Side chain swaps in a nanobody against a Treponema CheW-like protein

The target was a CheW-like domain-containing protein from Treponema: MLENKQTQDSYFSFKLSSVMFSLPVKYVREVFEFEKITPIPNSLAYLKGVMNVRGNVVSIADFRMLFGFECSDDLKGTQIIIMEIPRAGGEKPFPLGIIADSVDVVSPLNLISAESKAYGITEDKAKFVSAVARRDDEFILVLNPEKILEFIESDVSRAVDLLALGRQI

The starting nanobody, numbered sequentially along its chain, was: QVQLVESGGGLVQSGDSLRLSCTASGRTQFIKSMGWYRQAPGKRRELVADIKRSGKTNYADSVKGRFTISRDNTKDTVYLQMNSLKPEDTAVYYCNAKDYIGGAEYWGKGTQVTVSS

Predicted complex (target, then binder):
Amino acid sequence: MLENKQTQDSYFSFKLSSVMFSLPVKYVREVFEFEKITPIPNSLAYLKGVMNVRGNVVSIADFRMLFGFECSDDLKGTQIIIMEIPRAGGEKPFPLGIIADSVDVVSPLNLISAESKAYGITEDKAKFVSAVARRDDEFILVLNPEKILEFIESDVSRAVDLLALGRQI
Amino acid sequence: QVQLVESGGGLVQSGDSLRLSCTASGRTQFIKSMGWYRQAPGKRRELVADIKRSGKTNYADSVKGRFTISRDNTKDTVYLQMNSLKPEDTAVYYCNAKDYIGGAEYWGKGTQVTVSS
Repeated sequence: MLENKQTQDSYFSFKLSSVMFSLPVKYVREVFEFEKITPIPNSLAYLKGVMNVRGNVVSIADFRMLFGFECSDDLKGTQIIIMEIPRAGGEKPFPLGIIADSVDVVSPLNLISAESKAYGITEDKAKFVSAVARRDDEFILVLNPEKILEFIESDVSRAVDLLALGRQI
Repeated sequence: QVQLVESGGGLVQSGDSLRLSCTASGRTQFIKSMGWYRQAPGKRRELVADIKRSGKTNYADSVKGRFTISRDNTKDTVYLQMNSLKPEDTAVYYCNAKDYIGGAEYWGKGTQVTVSS
């Protein structure tokens, strides 16, 4: 049965390096200007550290490194996007921060082909992109935060646990 | 879309205090800063104070030490505590919000503050 005319989802667009990405606004809890994060010793390169967000420790991941993009170690001028990502089985949403080089707009997007071979993304990373949209003369890659979380959750959780235990190794 | 609503203005005597509040509603998760501007008759609108989401504050020289801007962490509300008011503080005070999206700015309708000598 054809469903009613649902309000089209709004998407928040931002850049990772030179590539335009987006995600549904429903995942976005808030956006911070980068200032300081607490580094995690001996962590994976894409796990930049943790932040205190309203009394909660939130891991900050650099998806530019996760996707293999060229990126500067200097994070001045970047933004941190705090997401709350649903998990399977109805568990409490997982909080995760990601680094963006710049933020763009919030708008509806016209998703083109659901082909998982995302434009400009290698085959092994295509699973992290749920759709592609076209806006004017550029393509926008829609992130799949739930799939990304499946891939990284154990690493993120272990890093936070190690920080809490005083990381002697 | 963000809407801003101010309150707390009024008529007071020199040396008195007032507290202004401004509440944002709508798509507020993208606001990067909120603040207060004021405009006296015949003058340009000028910054009074602003506060970033991080809590970092900025003040005009004319109000440093007398005014304090703060933010309610649980609501999208900012406050301007105005102490030791002077007649030259008389103005319409406007709430302002700037967001990350395209440099958009939002303005409240303003609240009058009048300081009699």

All structures and binding changes described here were predicted by a computational model, not observed in experiments.

Trial 1, F30R+K52G+R53Y, was less likely to bind than the starting design, by the model. In CDR1, F30 had sat among the target's F12, V25, V28, V31 and V106, while K52 and R53 in CDR2 had formed salt bridges with target E33 and E30, respectively. The variant could not be placed reliably. Putting a charge in a greasy patch and removing the bridges could both have hurt, and the starting design remained the parent.

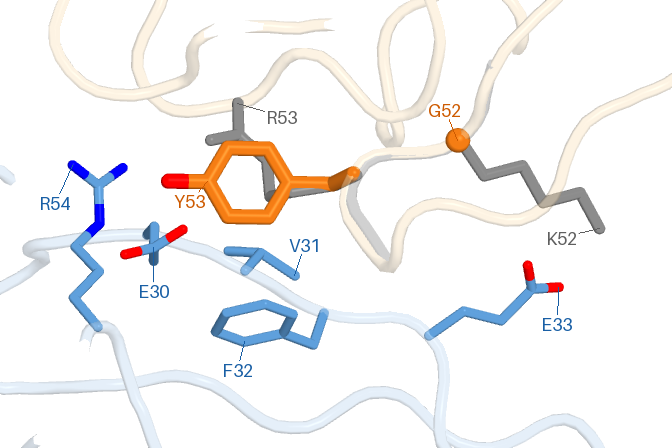
R53Y+K52G overlaid on the parent's pose near target E30, F32 and E33, with old side chains gray, new ones orange and target residues blue. The close-ups each come from a single predicted structure, whose polar contacts are dashed; the text follows the consensus of the predictions, so the two can differ.

Trial 2 made Y100N+I101R in CDR3 and was expected to give a weaker binder. Y100 had rested against target V31, Q79 and V103 and hydrogen bonded to the E33 backbone, while I101 had covered target F12 and D104 through V106. No dependable pose emerged, but polar replacements probably suited this largely nonpolar surface poorly. Neither swap was kept.

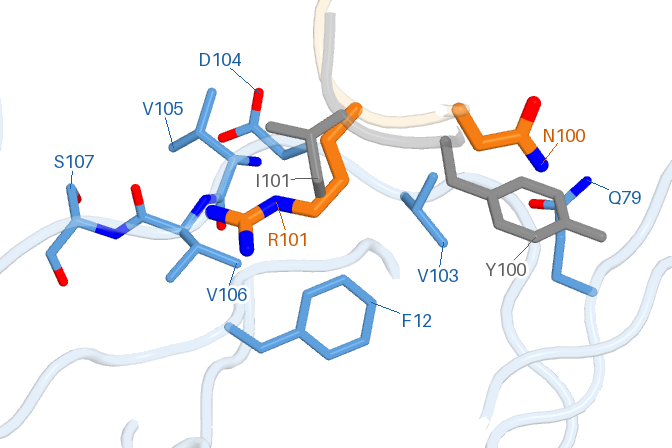
Y100N+I101R overlaid on the parent's pose beside target F12, Q79 and V103 through V106.

With S54T+Y100F, trial 3 was expected to be a stronger binder and became the parent. In CDR2, T54 kept serine's hydrogen bond to target E35 and added packing against it. F100 gave up tyrosine's hydrogen bond but lay against target F32 and E33 as well as V31, Q79 and V103. The ring therefore seemed to matter more than its hydroxyl, although either swap could have supplied the gain.

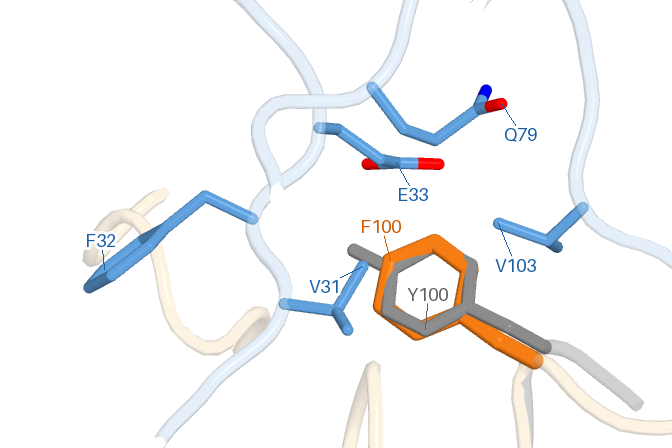
Y100F with target V31, F32, E33, Q79 and V103.

Trial 4, R27N+I101V, was less likely to bind by the model and was dropped. R27 in CDR1 had leaned on target V106, whereas the shorter asparagine found no lasting partner. V101 still touched target F12, V105 and V106, and binder G102 gained a backbone hydrogen bond to target D104. The lost reach at position 27 or thinner packing by valine may have outweighed that bond.

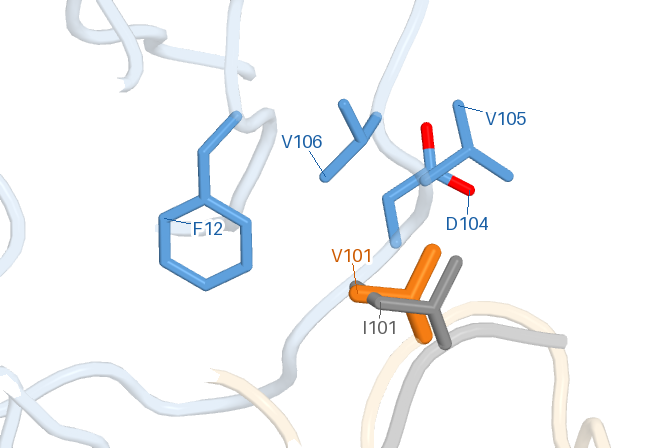
I101V with target F12, D104, V105 and V106.

F30Y+K52R+F100I, in trial 5, was expected to be a far weaker binder, so the parent stayed. Without a trustworthy pose, only the old contacts offered clues. Tyrosine may have forced a hydroxyl into the hydrophobic site around F30, and isoleucine lacked the flat ring that had spanned target V31 through E33. Arginine at least preserved the charge that had paired with target E33.

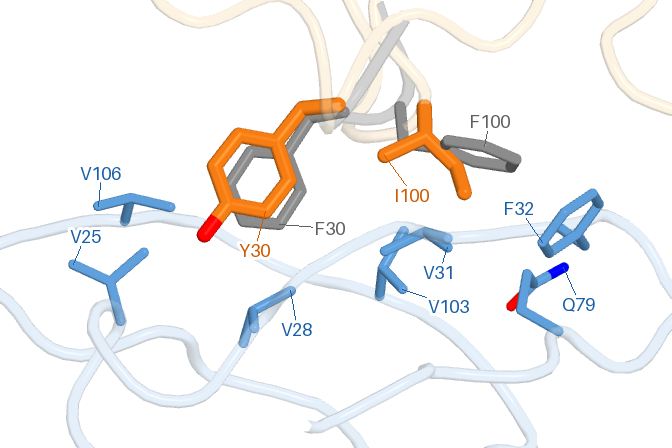
F30Y+F100I overlaid on the parent's pose among target V25, V28, V31, F32 and V103.

Trial 6 put F30L+K32R into CDR1, and the model judged it far less likely to bind. K32 had only grazed target E33, while F30 had been surrounded by target F12 and the nearby valines. That made the loss of the ring the likelier cause, though the variant had no reliable pose to confirm it. Both swaps were discarded.

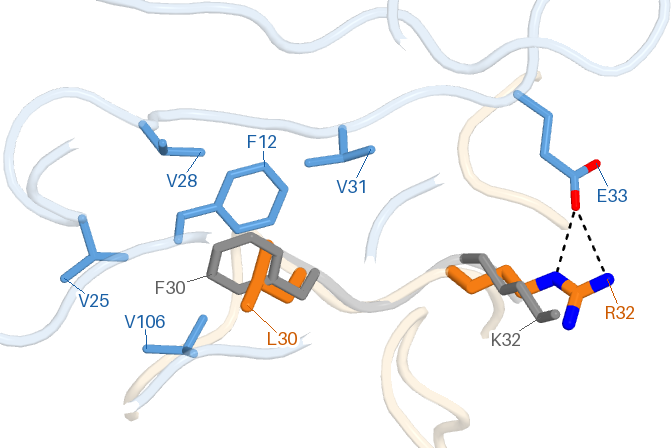
F30L+K32R with target F12, V25, V28, V31, E33 and V106.

In trial 7, T54R+I101Y was about as likely to bind as the parent, by the model, and was not adopted. The new arginine turned the hydrogen bond with target E35 into a salt bridge and reached target F32 and the N52 backbone. Framework N73 also gained a backbone hydrogen bond to the target's R54. Y101 kept target V105 and V106 but lost F12, so gains and losses may have cancelled.

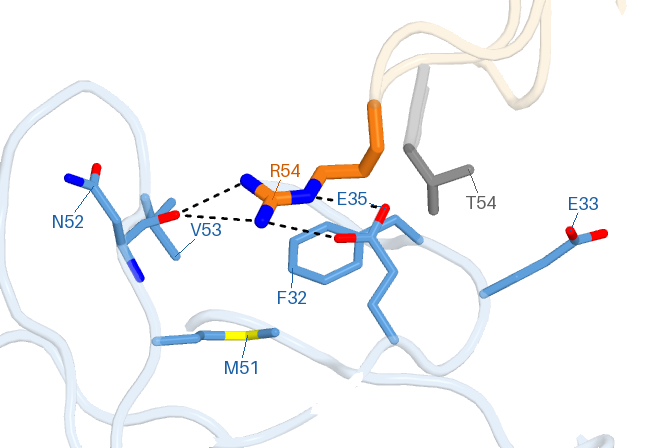
T54R with target F32, E35 and N52.

Trial 8, F30L+F100G, was expected to be a much weaker binder and was set aside. The parent's phenylalanines had both touched target V31 and between them covered much of the surrounding nonpolar surface. No convincing pose was found. Shrinking one side chain and deleting the other presumably removed too much packing, and glycine may also have loosened CDR3.

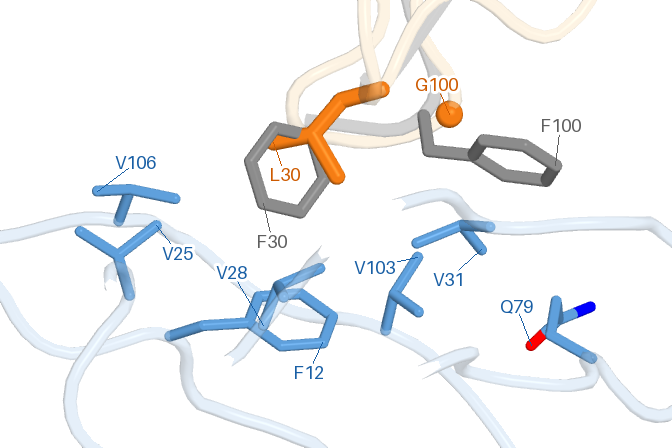
F30L+F100G overlaid on the parent's pose near target F12, V31, Q79, V103 and V106.

Trial 9 combined T54Y+K56N+I101L, was more likely to bind by the model, and became the parent. Y54 left target E35 to lie against F32 and E30, hydrogen bonding to the latter. N56 lost lysine's marginal contact with target E35, and L101 kept isoleucine's partners. Elsewhere, binder K32 gained a salt bridge with target E33, and framework T74 met target R54. The broader aromatic contact may have helped, but no swap was tested alone.

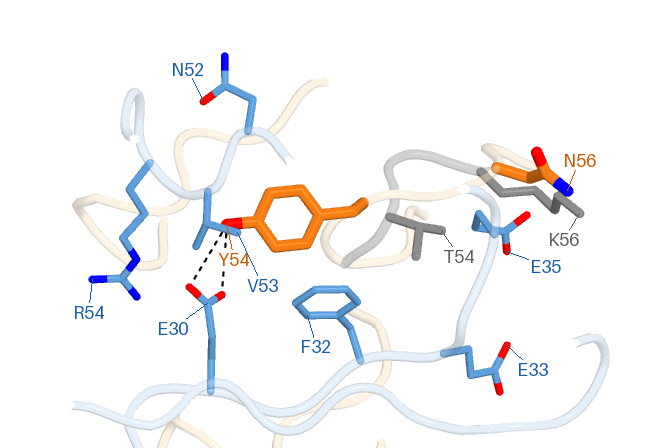
T54Y+K56N with target E30, F32, E33, E35 and R54.

K52R+Y54S, in trial 10, was expected to be neither a stronger nor a weaker binder, leaving the parent in place. R52 maintained the salt bridge to target E33, although binder K32 lost its own. S54 exchanged tyrosine's contacts with target E30 and F32 for a hydrogen bond to E35. Position 54 apparently could use different partners at little cost.

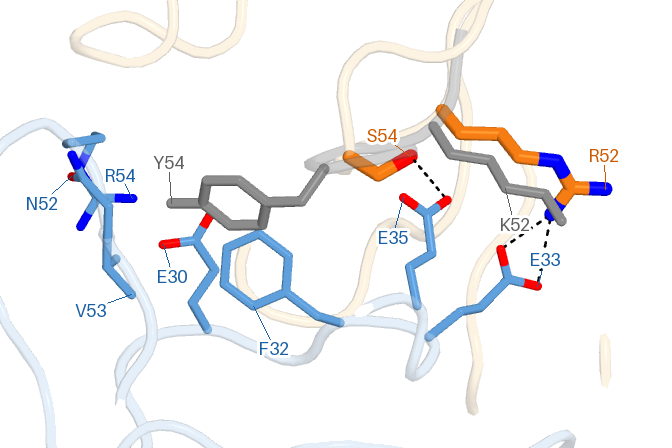
Y54S+K52R with target E30, F32, E33 and E35.

By the model, trial 11, Q29L+F30L, was far less likely to bind, and it was not carried forward. Q29 in CDR1 had touched target R29 and paired backbone to backbone with V31, a bond leucine could in principle also make. The variant's placement was uncertain, but suspicion again fell on removing the F30 ring from its hydrophobic site.

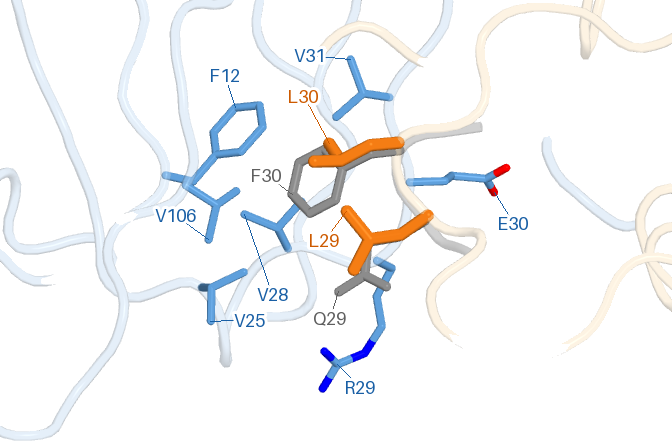
F30L+Q29L with target F12, V25, V28, R29, V31 and V106.

Trial 12, R53N+G102K, was expected to be a stronger binder and took over as parent. R53 had bridged to target E30 but also sat near the target's positively charged R54. Neutral N53 stayed against target F32, hydrogen bonded to the V31 backbone and made a backbone hydrogen bond to target R54. In CDR3, where glycine had hardly reached target D104, K102 formed both a salt bridge and a backbone hydrogen bond with it. Binder Y54 shifted from target E30 toward E33 and E35. Better charge matching at the swapped positions plausibly helped, even though binder K52 lost its salt bridge and framework R71 came close to target R54.

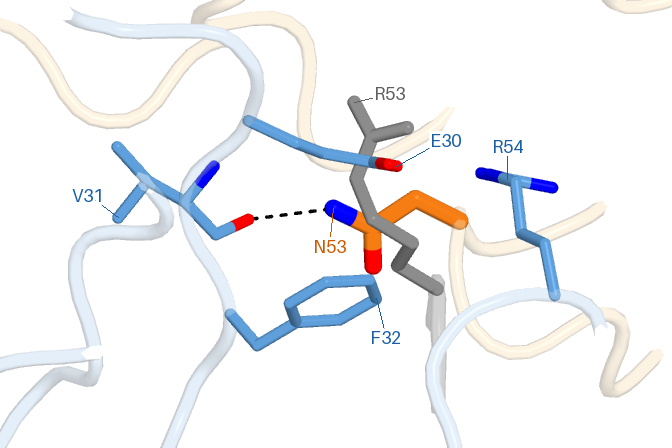
R53N with target E30, V31, F32 and R54.

R27Y+F30L made trial 13 far less likely to bind, by the model, and was rejected. Y27 kept target V106 and added V25 and a hydrogen bond to S10. L30, however, touched only target F12, losing the valines that phenylalanine had reached. Binder L101 also lost target F12 and V106, and K102 lost its backbone bond to target D104. This suggested that F30 helped seat CDR3 as well as filling its own site.

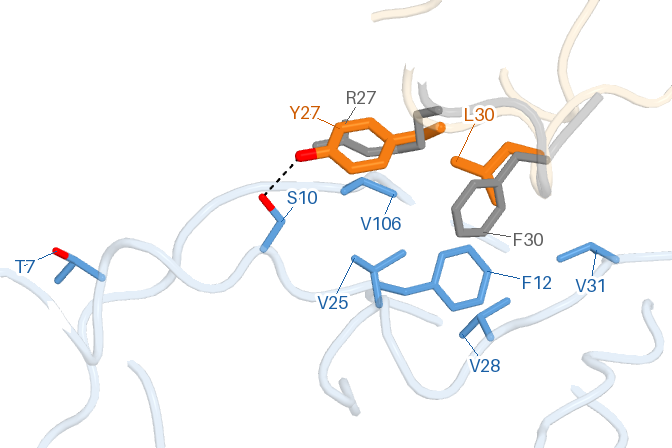
F30L+R27Y with target S10, F12, V25, V28, V31 and V106.

In trial 14, Y54T+A104G was expected to give a stronger binder and became the parent. Y54 had lain against target F32, E35 and M51 and bonded to the E33 backbone, whereas T54 only brushed F32 and E35. Binder position 104 in CDR3 had no stable target contact before or after. Binder N53 gained a hydrogen bond to target E30, but the contacts did not otherwise explain the gain.

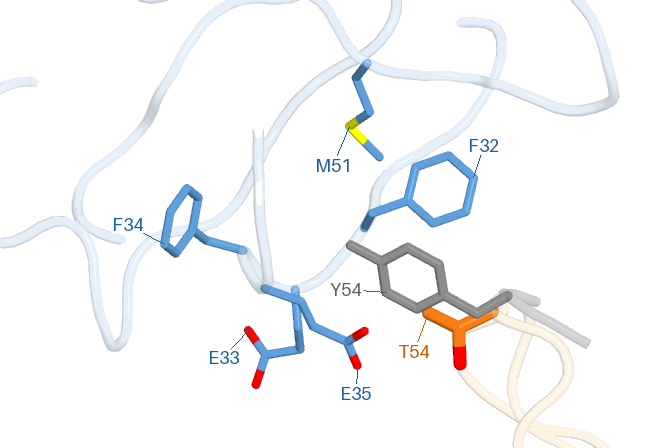
Y54T with target F32, E33, E35 and M51.

Trial 15, T54Y+F100V+K102S, was far less likely to bind according to the model. V100 touched target V31 and V103 but no longer reached F32, E33 or Q79, and S102 lost all of lysine's hold on target D104. Y54 contacted target E30, F32 and V53, while binder N53 lost its bonds to target V31 and R54. Since earlier parents had carried Y54, the CDR3 losses seemed the likelier cause.

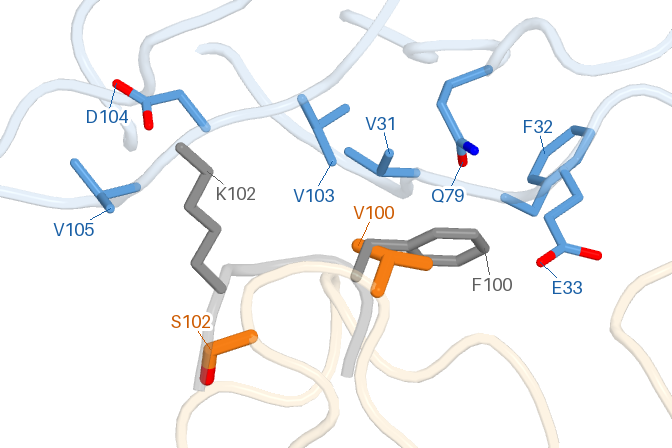
F100V+K102S with target V31, F32, E33, Q79, V103 and D104.

The best design overall came from trial 14 and differed from the start by R53N+S54T+K56N+Y100F+I101L+G102K+A104G. It had a confidently predicted interface and was expected to be a far stronger binder than the starting nanobody.

Its sequence was: QVQLVESGGGLVQSGDSLRLSCTASGRTQFIKSMGWYRQAPGKRRELVADIKNTGNTNYADSVKGRFTISRDNTKDTVYLQMNSLKPEDTAVYYCNAKDFLKGGEYWGKGTQVTVSS

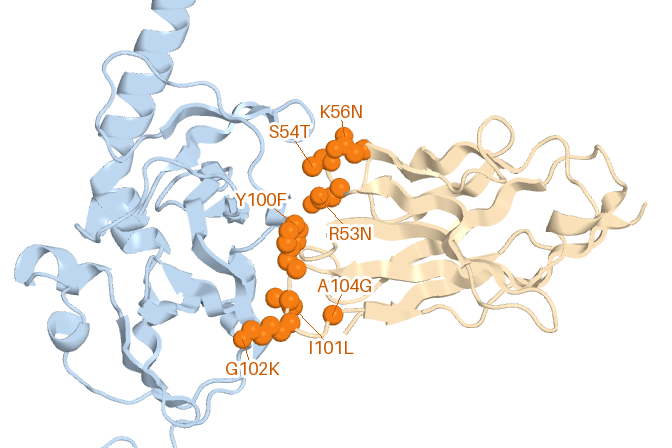
The whole final complex, with the target pale blue, the binder pale orange and side chains that differ from the start as orange spheres.

The predictions favored a hydrophobic core built on binder positions 30, 100 and 101. F30 filled the site formed by target F12, V25, V28, V31 and V106, and F100 covered target V31 through E33 and Q79. Leucine or isoleucine at 101 reached target F12, V105 and V106. Every variant that replaced F30 or put a nonaromatic residue at 100 fared worse, although each carried other swaps too.

Around that core, the predictions favored lysine at binder position 102 opposite target D104, a neutral hydrogen bonding residue at 53 near target E30, V31 and R54, and keeping R27 against target V106. Binder position 54 tolerated small, aromatic and charged side chains. The changes to avoid, by the model, were those that shrank the core side chains or made them strongly polar or charged, since new contacts at the rim did not make up for lost packing in the middle.